Q: A tyrosine on one of the target's helices lies where all three of this nanobody's binding loops meet. The target is a DUF937 domain-containing protein from Pseudomonadota, possibly just one domain of it.

Target sequence: MLSGGLGDLLNQLQQGGHGETANSWVGKGQNKPIAPGDLASALGADQIESLSAQSGLSREELLSGLSQYLPQVIDHLTPDGRLPTENELSGRI

Starting nanobody: EVQLLESGGGLVQPGGSLRLSCAASGFRISPHLMSWVRQAPGKGPEWVSGILSIIDVAYYARSVEGRFTISRDNSKNTLYLQMNSLRAEDTAVYYCAKDKPGHGSRPDLSFDHRGQGTLVTVSS

Here is the predicted structure of the unmutated complex.
């Protein structure tokens, strides 16, 4: 489900009340942290199960890893200072 | 203790291909952001590519996009870089690295760990 759906995750964070945090990762300033619990709430149980199955990681491992690394990954993918569009993400398979 | 060991470098003609490997020990690569970084003679380090397996995302510097492919094998705890269509400007020592969490800019010198590197020379 999220295996190339990073754009879906970002949209979900944006629309689910974590937009300010996600936007900080795109901006040039300090990235705001996101707690594993907030990630879990934004993703929902079905997506967490999909990520766990896809990655082979436990729920705790995947949430901790995402919490730690997601801001950096998004920063690398947004060199122009904006969230990537579906087209930009879909072209990176 | 954490160790990263790069291999697979060598001398290759322009247009050729090489596959680099990075064997990790002391930690699992799967929950971490892993990167390849290179340093050409007389230049500073340059980030090349990164992979976060949790969400199956790989991404590349513009200079190598379309030519290099990062991948990994979790069962062997090993990171790979397939380099195709090599050019003289790709000549460098290549390092694999475990990136620091929360690093908001390019992961040039801000790594938790990196290996000794493997030399790639592209020369006609």
């Amino acid at each position: 489900m999220l295996s190339g759906g990073l754009g879906d995750l970002l949209n979900q964070l944006q629309q689910g009340g974590h937009g300010e945090t996600a936007n900080s990762w795109v901006g040039k300033g300090q990235n705001k942290p996101i707690a594993p619990g907030d990630l879990a709430s934004a993703l929902g149980a079905d997506q967490i199960e999909s990520l766990s199955a896809q990655s082979g990681l436990s729920r705790e491992e995947l949430l901790s890893g995402l919490s730690q690394y997601l801001p950096q990954v998004i920063d690398h993918l947004t060199p122009d200072g904006r969230l990537p569009t579906e087209n930009e993400l879909s072209g990176r398979i | 203790e954490v160790q990263l060991l790069e291999s697979g470098g060598g001398l290759v003609q322009p247009g050729g291909s090489l596959r680099l490997s990075c064997a990790a020990s002391g930690f699992r690569i799967s929950p971490h952001l892993m990167s390849w970084v290179r340093q050409a003679p007389g230049k500073g380090p340059e980030w090349v590519s990164g992979i976060l397996s949790i969400i199956d995302v790989a991404y590349y510097a513009r200079s190598v996009e379309g030519r290099f492919t990062i991948s990994r094998d979790n069962s062997k705890n090993t990171l790979y870089l397939q380099m195709n269509s090599l050019r003289a400007e790709d000549t460098a020592v290549y390092y694999c690295a475990k990136d620091k969490p929360g690093h908001g800019s390019r992961p040039d010198l801000s790594f938790d760990h990196r290996g000794q590197g493997t030399l790639v020379t592209v020369s006609s």

How do they fit together?

A: Every structure and binding effect here is a prediction from assessing modelled interfaces, with nothing measured. That tyrosine, target Y69, meets binder H32 and L33 in CDR1, L52 in CDR2 and P101 in CDR3. Binder I54 rests among target L57, L62 and L66, while binder Y59 lies against target V73, H76 and L77. Each trial makes substitutions in the template, meaning the best binder so far, and numbering is sequential along each chain.

Q: What comes of H32→N in CDR1, with G102→T and H103→L in CDR3?

A: Predicted affinity is about the same, so the template stays. N32 keeps histidine's hydrogen bond and packing with target Y69, and position 102 trades a backbone bond to target Q68 for bonds to Q72. H103 has no stable partner, whereas leucine reaches target N31, P33 and P71. The extra contacts bring no net benefit.

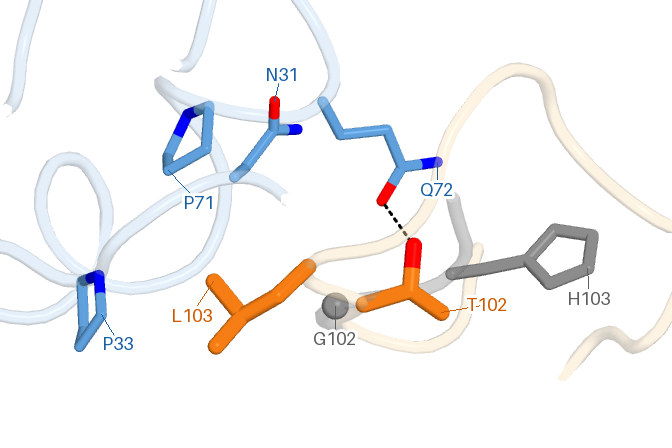
H103→L and G102→T near target N31, P33, P71 and Q72, with the old binder overlaid on the new pose, old side chains gray, new ones orange and target residues blue. The close-ups each come from a single predicted structure, whose polar contacts are dashed; some don't hold up in repeat predictions, and the text doesn't count them.

Q: And P31→G, D56→S and H103→N, one in each loop?

A: There is no clear predicted change, and none is kept. Glycine gives up proline's packing on target L57. Position 56 only grazes target Q54 either way, and N103 is as unengaged as histidine.

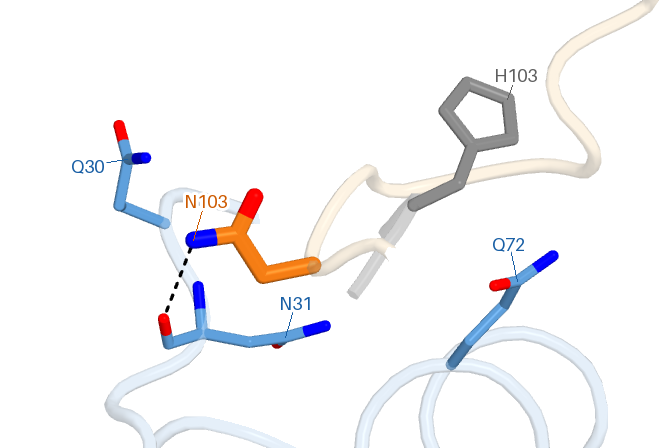
H103→N beside target Q30, N31 and Q72.

Q: What about A58→S in CDR2, with H103→L and G104→S?

A: The variant is about as likely to bind, by the model, so the template stands. L103 again packs against target P33 and P71, while positions 58 and 104 remain peripheral. Binder D99 gains a backbone hydrogen bond to target Y69, but binder Y59 loses its bond to target H76.

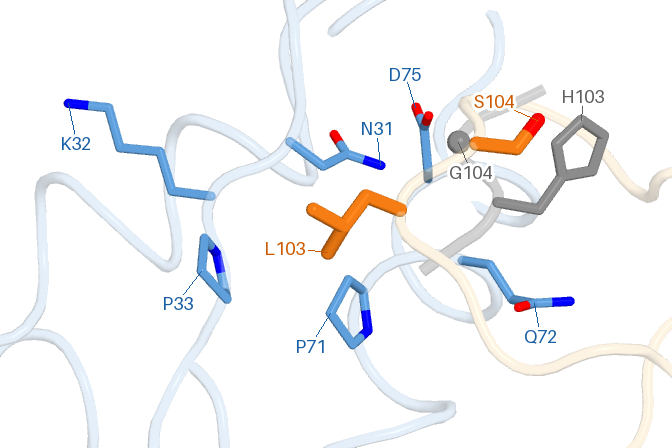
H103→L and G104→S with target N31, P33, P71 and D75.

Q: How do I54→V, D99→F and G102→K fare?

A: They give a predicted loss and are dropped. The variant cannot be placed reliably, so its contacts are unknown. Valine may underfill the target's leucine patch, phenylalanine cannot reproduce aspartate's hydrogen bond to target Q72, and lysine may disturb the backbone pairing with target Q68. Any of these could contribute.

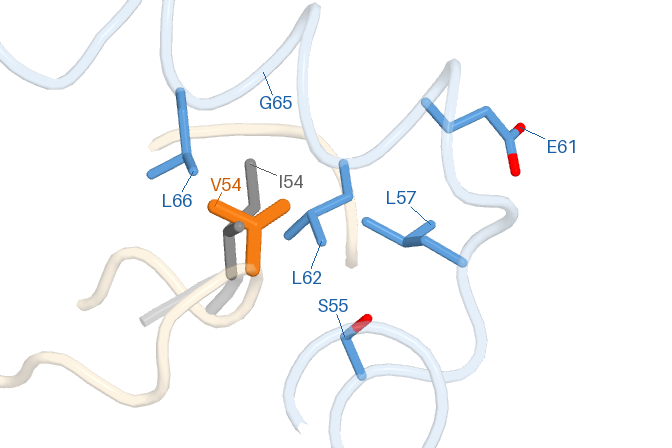
I54→V with target L57, L62, G65 and L66.

Q: What happens with H32→N, H103→L and S105→K?

A: Predicted affinity is higher, and this becomes the template. N32 preserves the contacts with target Y69, and L103 engages target N31, P33 and P71. Serine at 105 only brushes target D75, but lysine forms a salt bridge with it and hydrogen bonds to target N31 and the backbone of S24, G27 and G29. A long, positive side chain plausibly suits this cluster of oxygens. The other two substitutions appear earlier without a gain, which points toward lysine without isolating it.

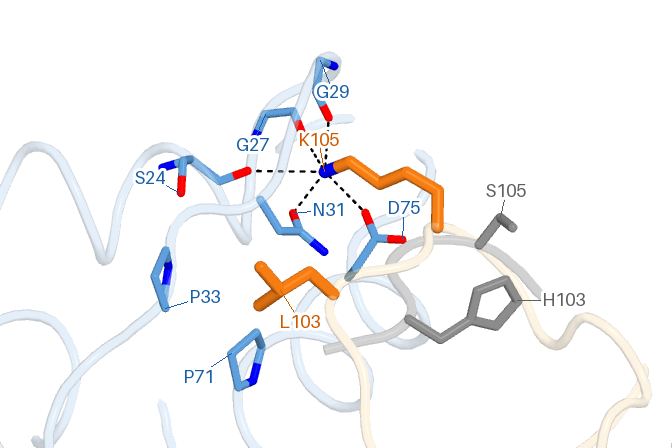
S105→K and H103→L with target S24, G27, G29, N31, P33, P71 and D75.

Q: Suppose N32→D comes with D56→N and V57→L in CDR2?

A: That is a poorer predicted binder, and it is set aside. D32 still hydrogen bonds to target Y69 but no longer packs against it. Position 56 swaps packing on target L2 for a bond to Q54, and position 57 remains loosely engaged. Binder P31, L52 and I54 each lose a hydrophobic contact, suggesting a looser fit.

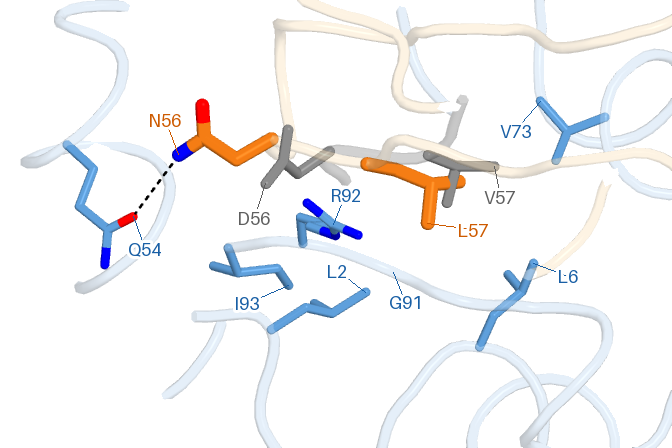
V57→L and D56→N with target L2, L6, Q54 and V73.

Q: Where do P31→L, K100→Y and R106→N lead?

A: To a predicted loss, so the template holds. L31 retains target L57 and adds E61, but Y100 loses lysine's light contacts and N106 loses arginine's backbone bond to target D75. Other CDR3 contacts with target Y69, P71 and Q72 also go, so that loop may sit less well.

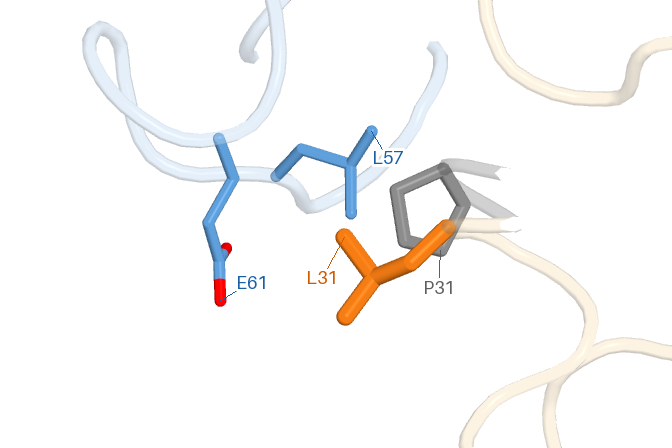
P31→L beside target L57 and E61.

Q: What of S30→W, D56→M and Y59→Q?

A: Predicted affinity is far lower, and all are discarded. No dependable pose emerges to explain why. In the template, S30 skims the target, D56 touches target L2, and Y59 packs against target H76 and L77 while hydrogen bonding to the histidine. Losing that aromatic ring is one plausible cause, and crowding by tryptophan is another.

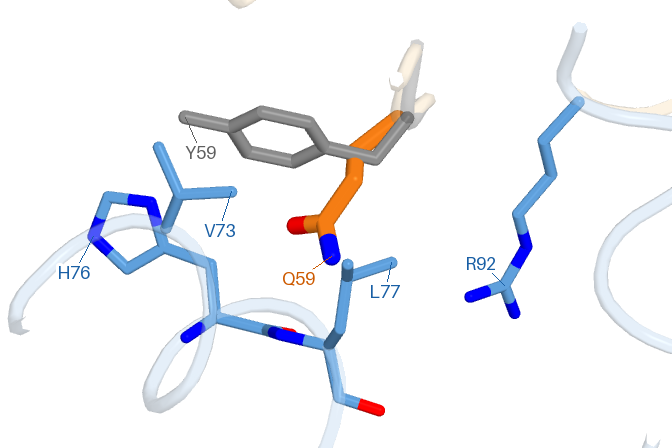
Y59→Q, with the variant overlaid on the earlier pose, near target V73, H76, L77 and R92.

Q: And N32→H, G102→I and K105→S?

A: By the model, this variant is less likely to bind, and it is not kept. H32 contacts target Y69 as asparagine does, and I102 replaces a backbone bond to target Q72 with packing. Serine loses lysine's salt bridge and hydrogen bond network, while binder L103 loses some of its hold. This again suggests that K105 anchors the loop.

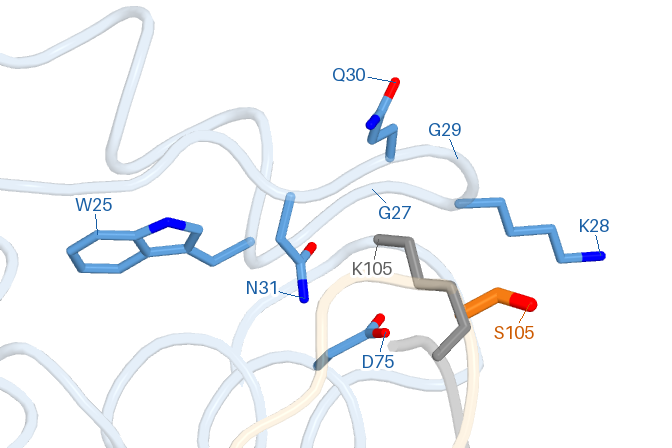
K105→S with target W25, G27, G29, N31 and D75.

Q: What do S30→A and R106→H do?

A: Predicted affinity holds level, leaving the template unchanged. Alanine packs against target L57, which serine barely reaches. Histidine exchanges the backbone bond to target D75 for packing on H76.

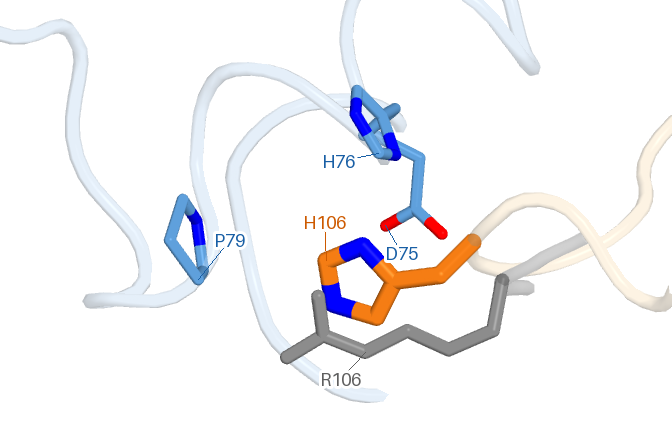
R106→H near target D75, H76 and P79.

Q: How about D56→Q and V57→L, with K98→S in CDR3?

A: They make a poorer predicted binder and are dropped. Position 56 moves from target L2 to Q54, the new leucine packs against target V73, and S98 loses a faint contact with target Y69. Binder P31 and L52 lose packing, as in the other V57→L trial. Leucine may displace its neighbours, although position 56 changes both times too.

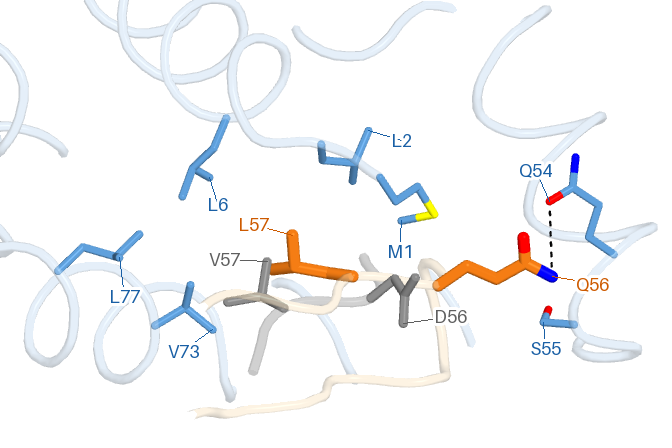
V57→L and D56→Q with target L2, L6, Q54 and V73.

Q: What follows from D99→N and G102→T in CDR3?

A: A predicted gain, and both enter the template. The two positions keep their backbone bonds, to target Y69 and Q72 respectively, and threonine adds packing on Q72. Binder W47 gains contact with target H76, though binder L52 and Y59 each lose an interaction. Threonine may steady the loop, and neutral asparagine may be easier to bury than aspartate, but their shares cannot be separated.

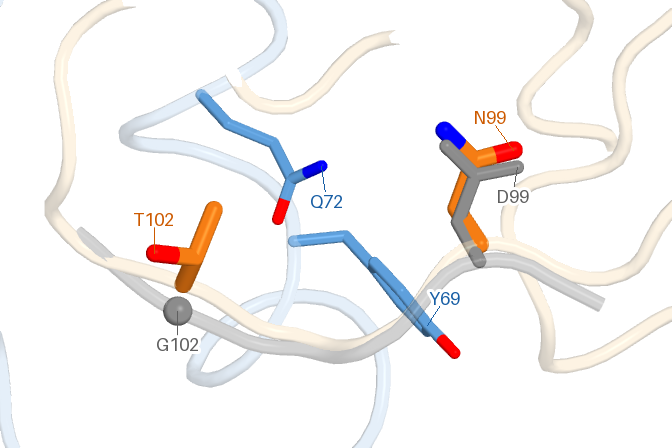
G102→T and D99→N with target Y69 and Q72.

Q: And Y59→I with T102→G?

A: Predicted affinity is lower, so Y59 and T102 stay. Isoleucine still packs against target H76 and L77. Glycine loses the packing on target Q72 but keeps the backbone bond and adds one to Q68. The contacts do not clearly explain the loss, though a flat ring and a less flexible loop may both matter.

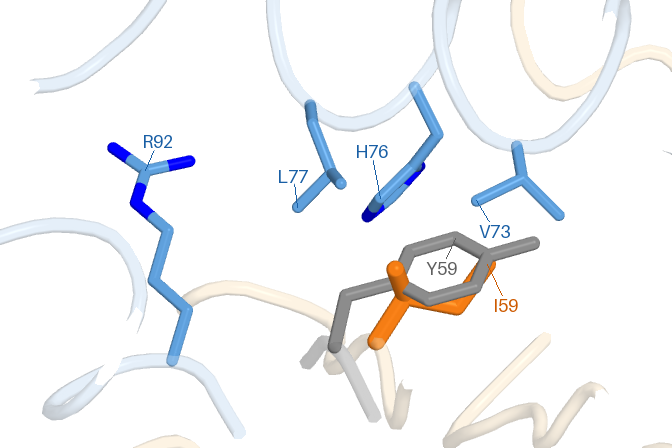
Y59→I beside target V73, H76, L77 and R92.

Q: What does pairing P31→G with A58→S give?

A: An equally good predicted binder, which does not replace the template. Position 31 loosens its contact with target L57, and position 58 goes from unengaged to grazing target L89. Binder L52 and I55 gain packing on target V73 and L51 respectively, perhaps compensating.

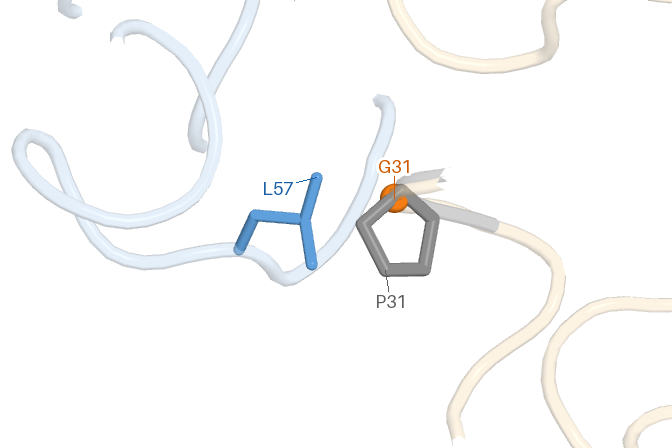
P31→G beside target L57.

Q: How do S30→A, P31→G and G104→K fare?

A: This variant is more likely to bind, by the model, and becomes the template. A30 takes up the packing on target L57 that position 31 gives up. K104, like glycine, only brushes target N31 and D75, though its charge may complement that aspartate. Binder L52 regains target V73, and binder K105 adds a bond to the backbone of target W25. Both CDR1 substitutions appear separately in neutral trials, so the gain could reflect their pairing, the lysine, or both.

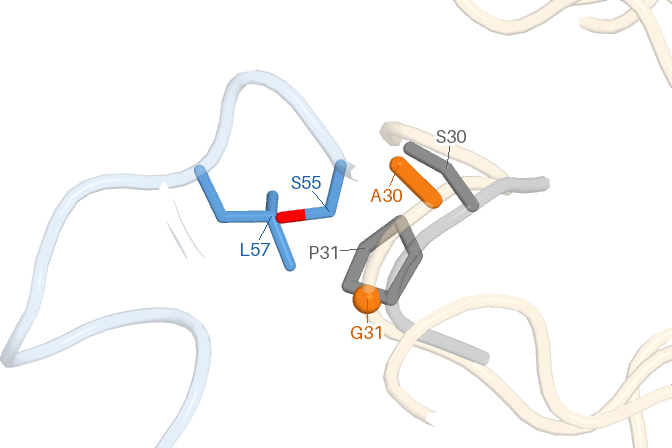
P31→G and S30→A with target S55 and L57.

Q: What about A58→S, R106→N and P107→A?

A: There is neither a predicted gain nor a loss, and the template stays. N106 keeps the backbone bond to target D75 but loses arginine's bond to P79, while positions 58 and 107 remain largely unengaged. Binder D108 picks up target H76, possibly offsetting packing lost by binder T102 and K105.

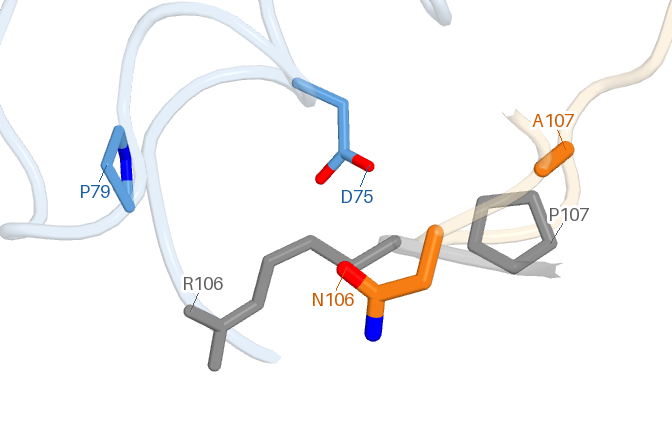
R106→N and P107→A near target D75 and P79.

Q: And I55→Y in CDR2 with P101→N in CDR3?

A: The predicted loss is large, and neither is kept. Isoleucine touches target L2 and L66, whereas tyrosine reaches G5, L6, L9, L51 and L66. However, N101 lacks proline's packing on target Y69, binder L52 also leaves that ring, and binder T102 loses target Q72. Tyrosine's bulk may shift the binder, or removing proline may loosen CDR3.

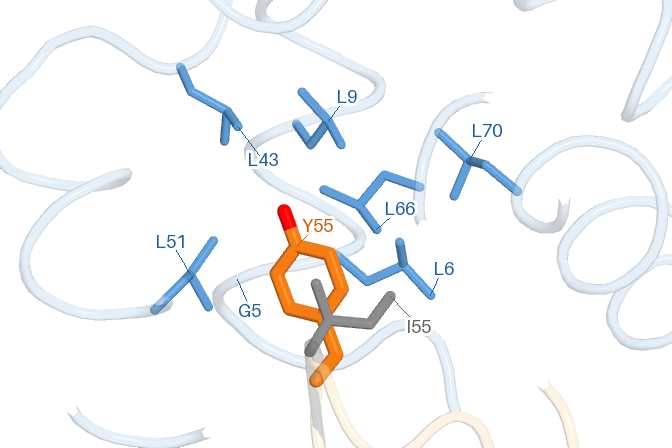
I55→Y among target G5, L6, L9, L51 and L66.

Q: Which design is best overall?

A: The one carrying S30→A, P31→G, H32→N, D99→N, G102→T, H103→L, G104→K and S105→K. It is a far better predicted binder than the start, with a confidently modelled interface.

Final sequence: EVQLLESGGGLVQPGGSLRLSCAASGFRIAGNLMSWVRQAPGKGPEWVSGILSIIDVAYYARSVEGRFTISRDNSKNTLYLQMNSLRAEDTAVYYCAKNKPTLKKRPDLSFDHRGQGTLVTVSS

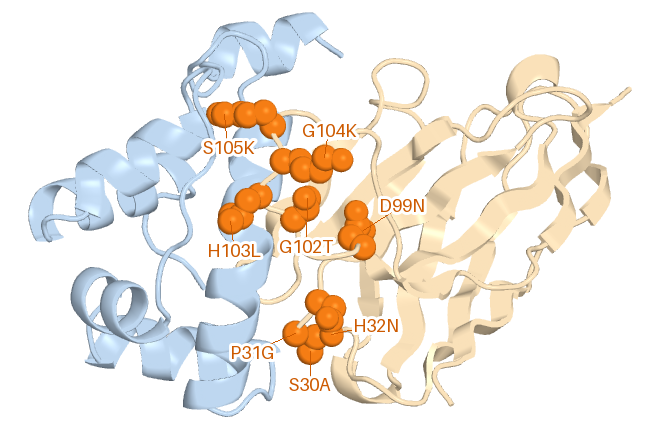
The final complex, with the target pale blue, the binder pale orange and side chains that differ from the start as orange spheres.

Q: So what does this target want from a binder?

A: The predictions favor keeping target Y69 enclosed by hydrophobic L33, L52 and P101, with asparagine or histidine at binder position 32 supplying a hydrogen bond. They favor aliphatic I54 and I55 against the target's leucines, and aromatic Y59 against target H76 and L77. In CDR3, the preferred combination has neutral N99, compact T102 on target Q72, and hydrophobic L103 against target P33 and P71. Positive K105 completes it, reaching target D75 and the nearby backbone oxygens. Small residues suit binder positions 30 and 31, and position 58 accepts alanine or serine.

The predictions disfavor combinations that shorten I54 or K105, replace Y59 or P101, or enlarge binder positions 55 or 57, although no trial isolates those substitutions. Extra contacts at one position are not favored when the packing around target Y69 and Q72 is lost along with them.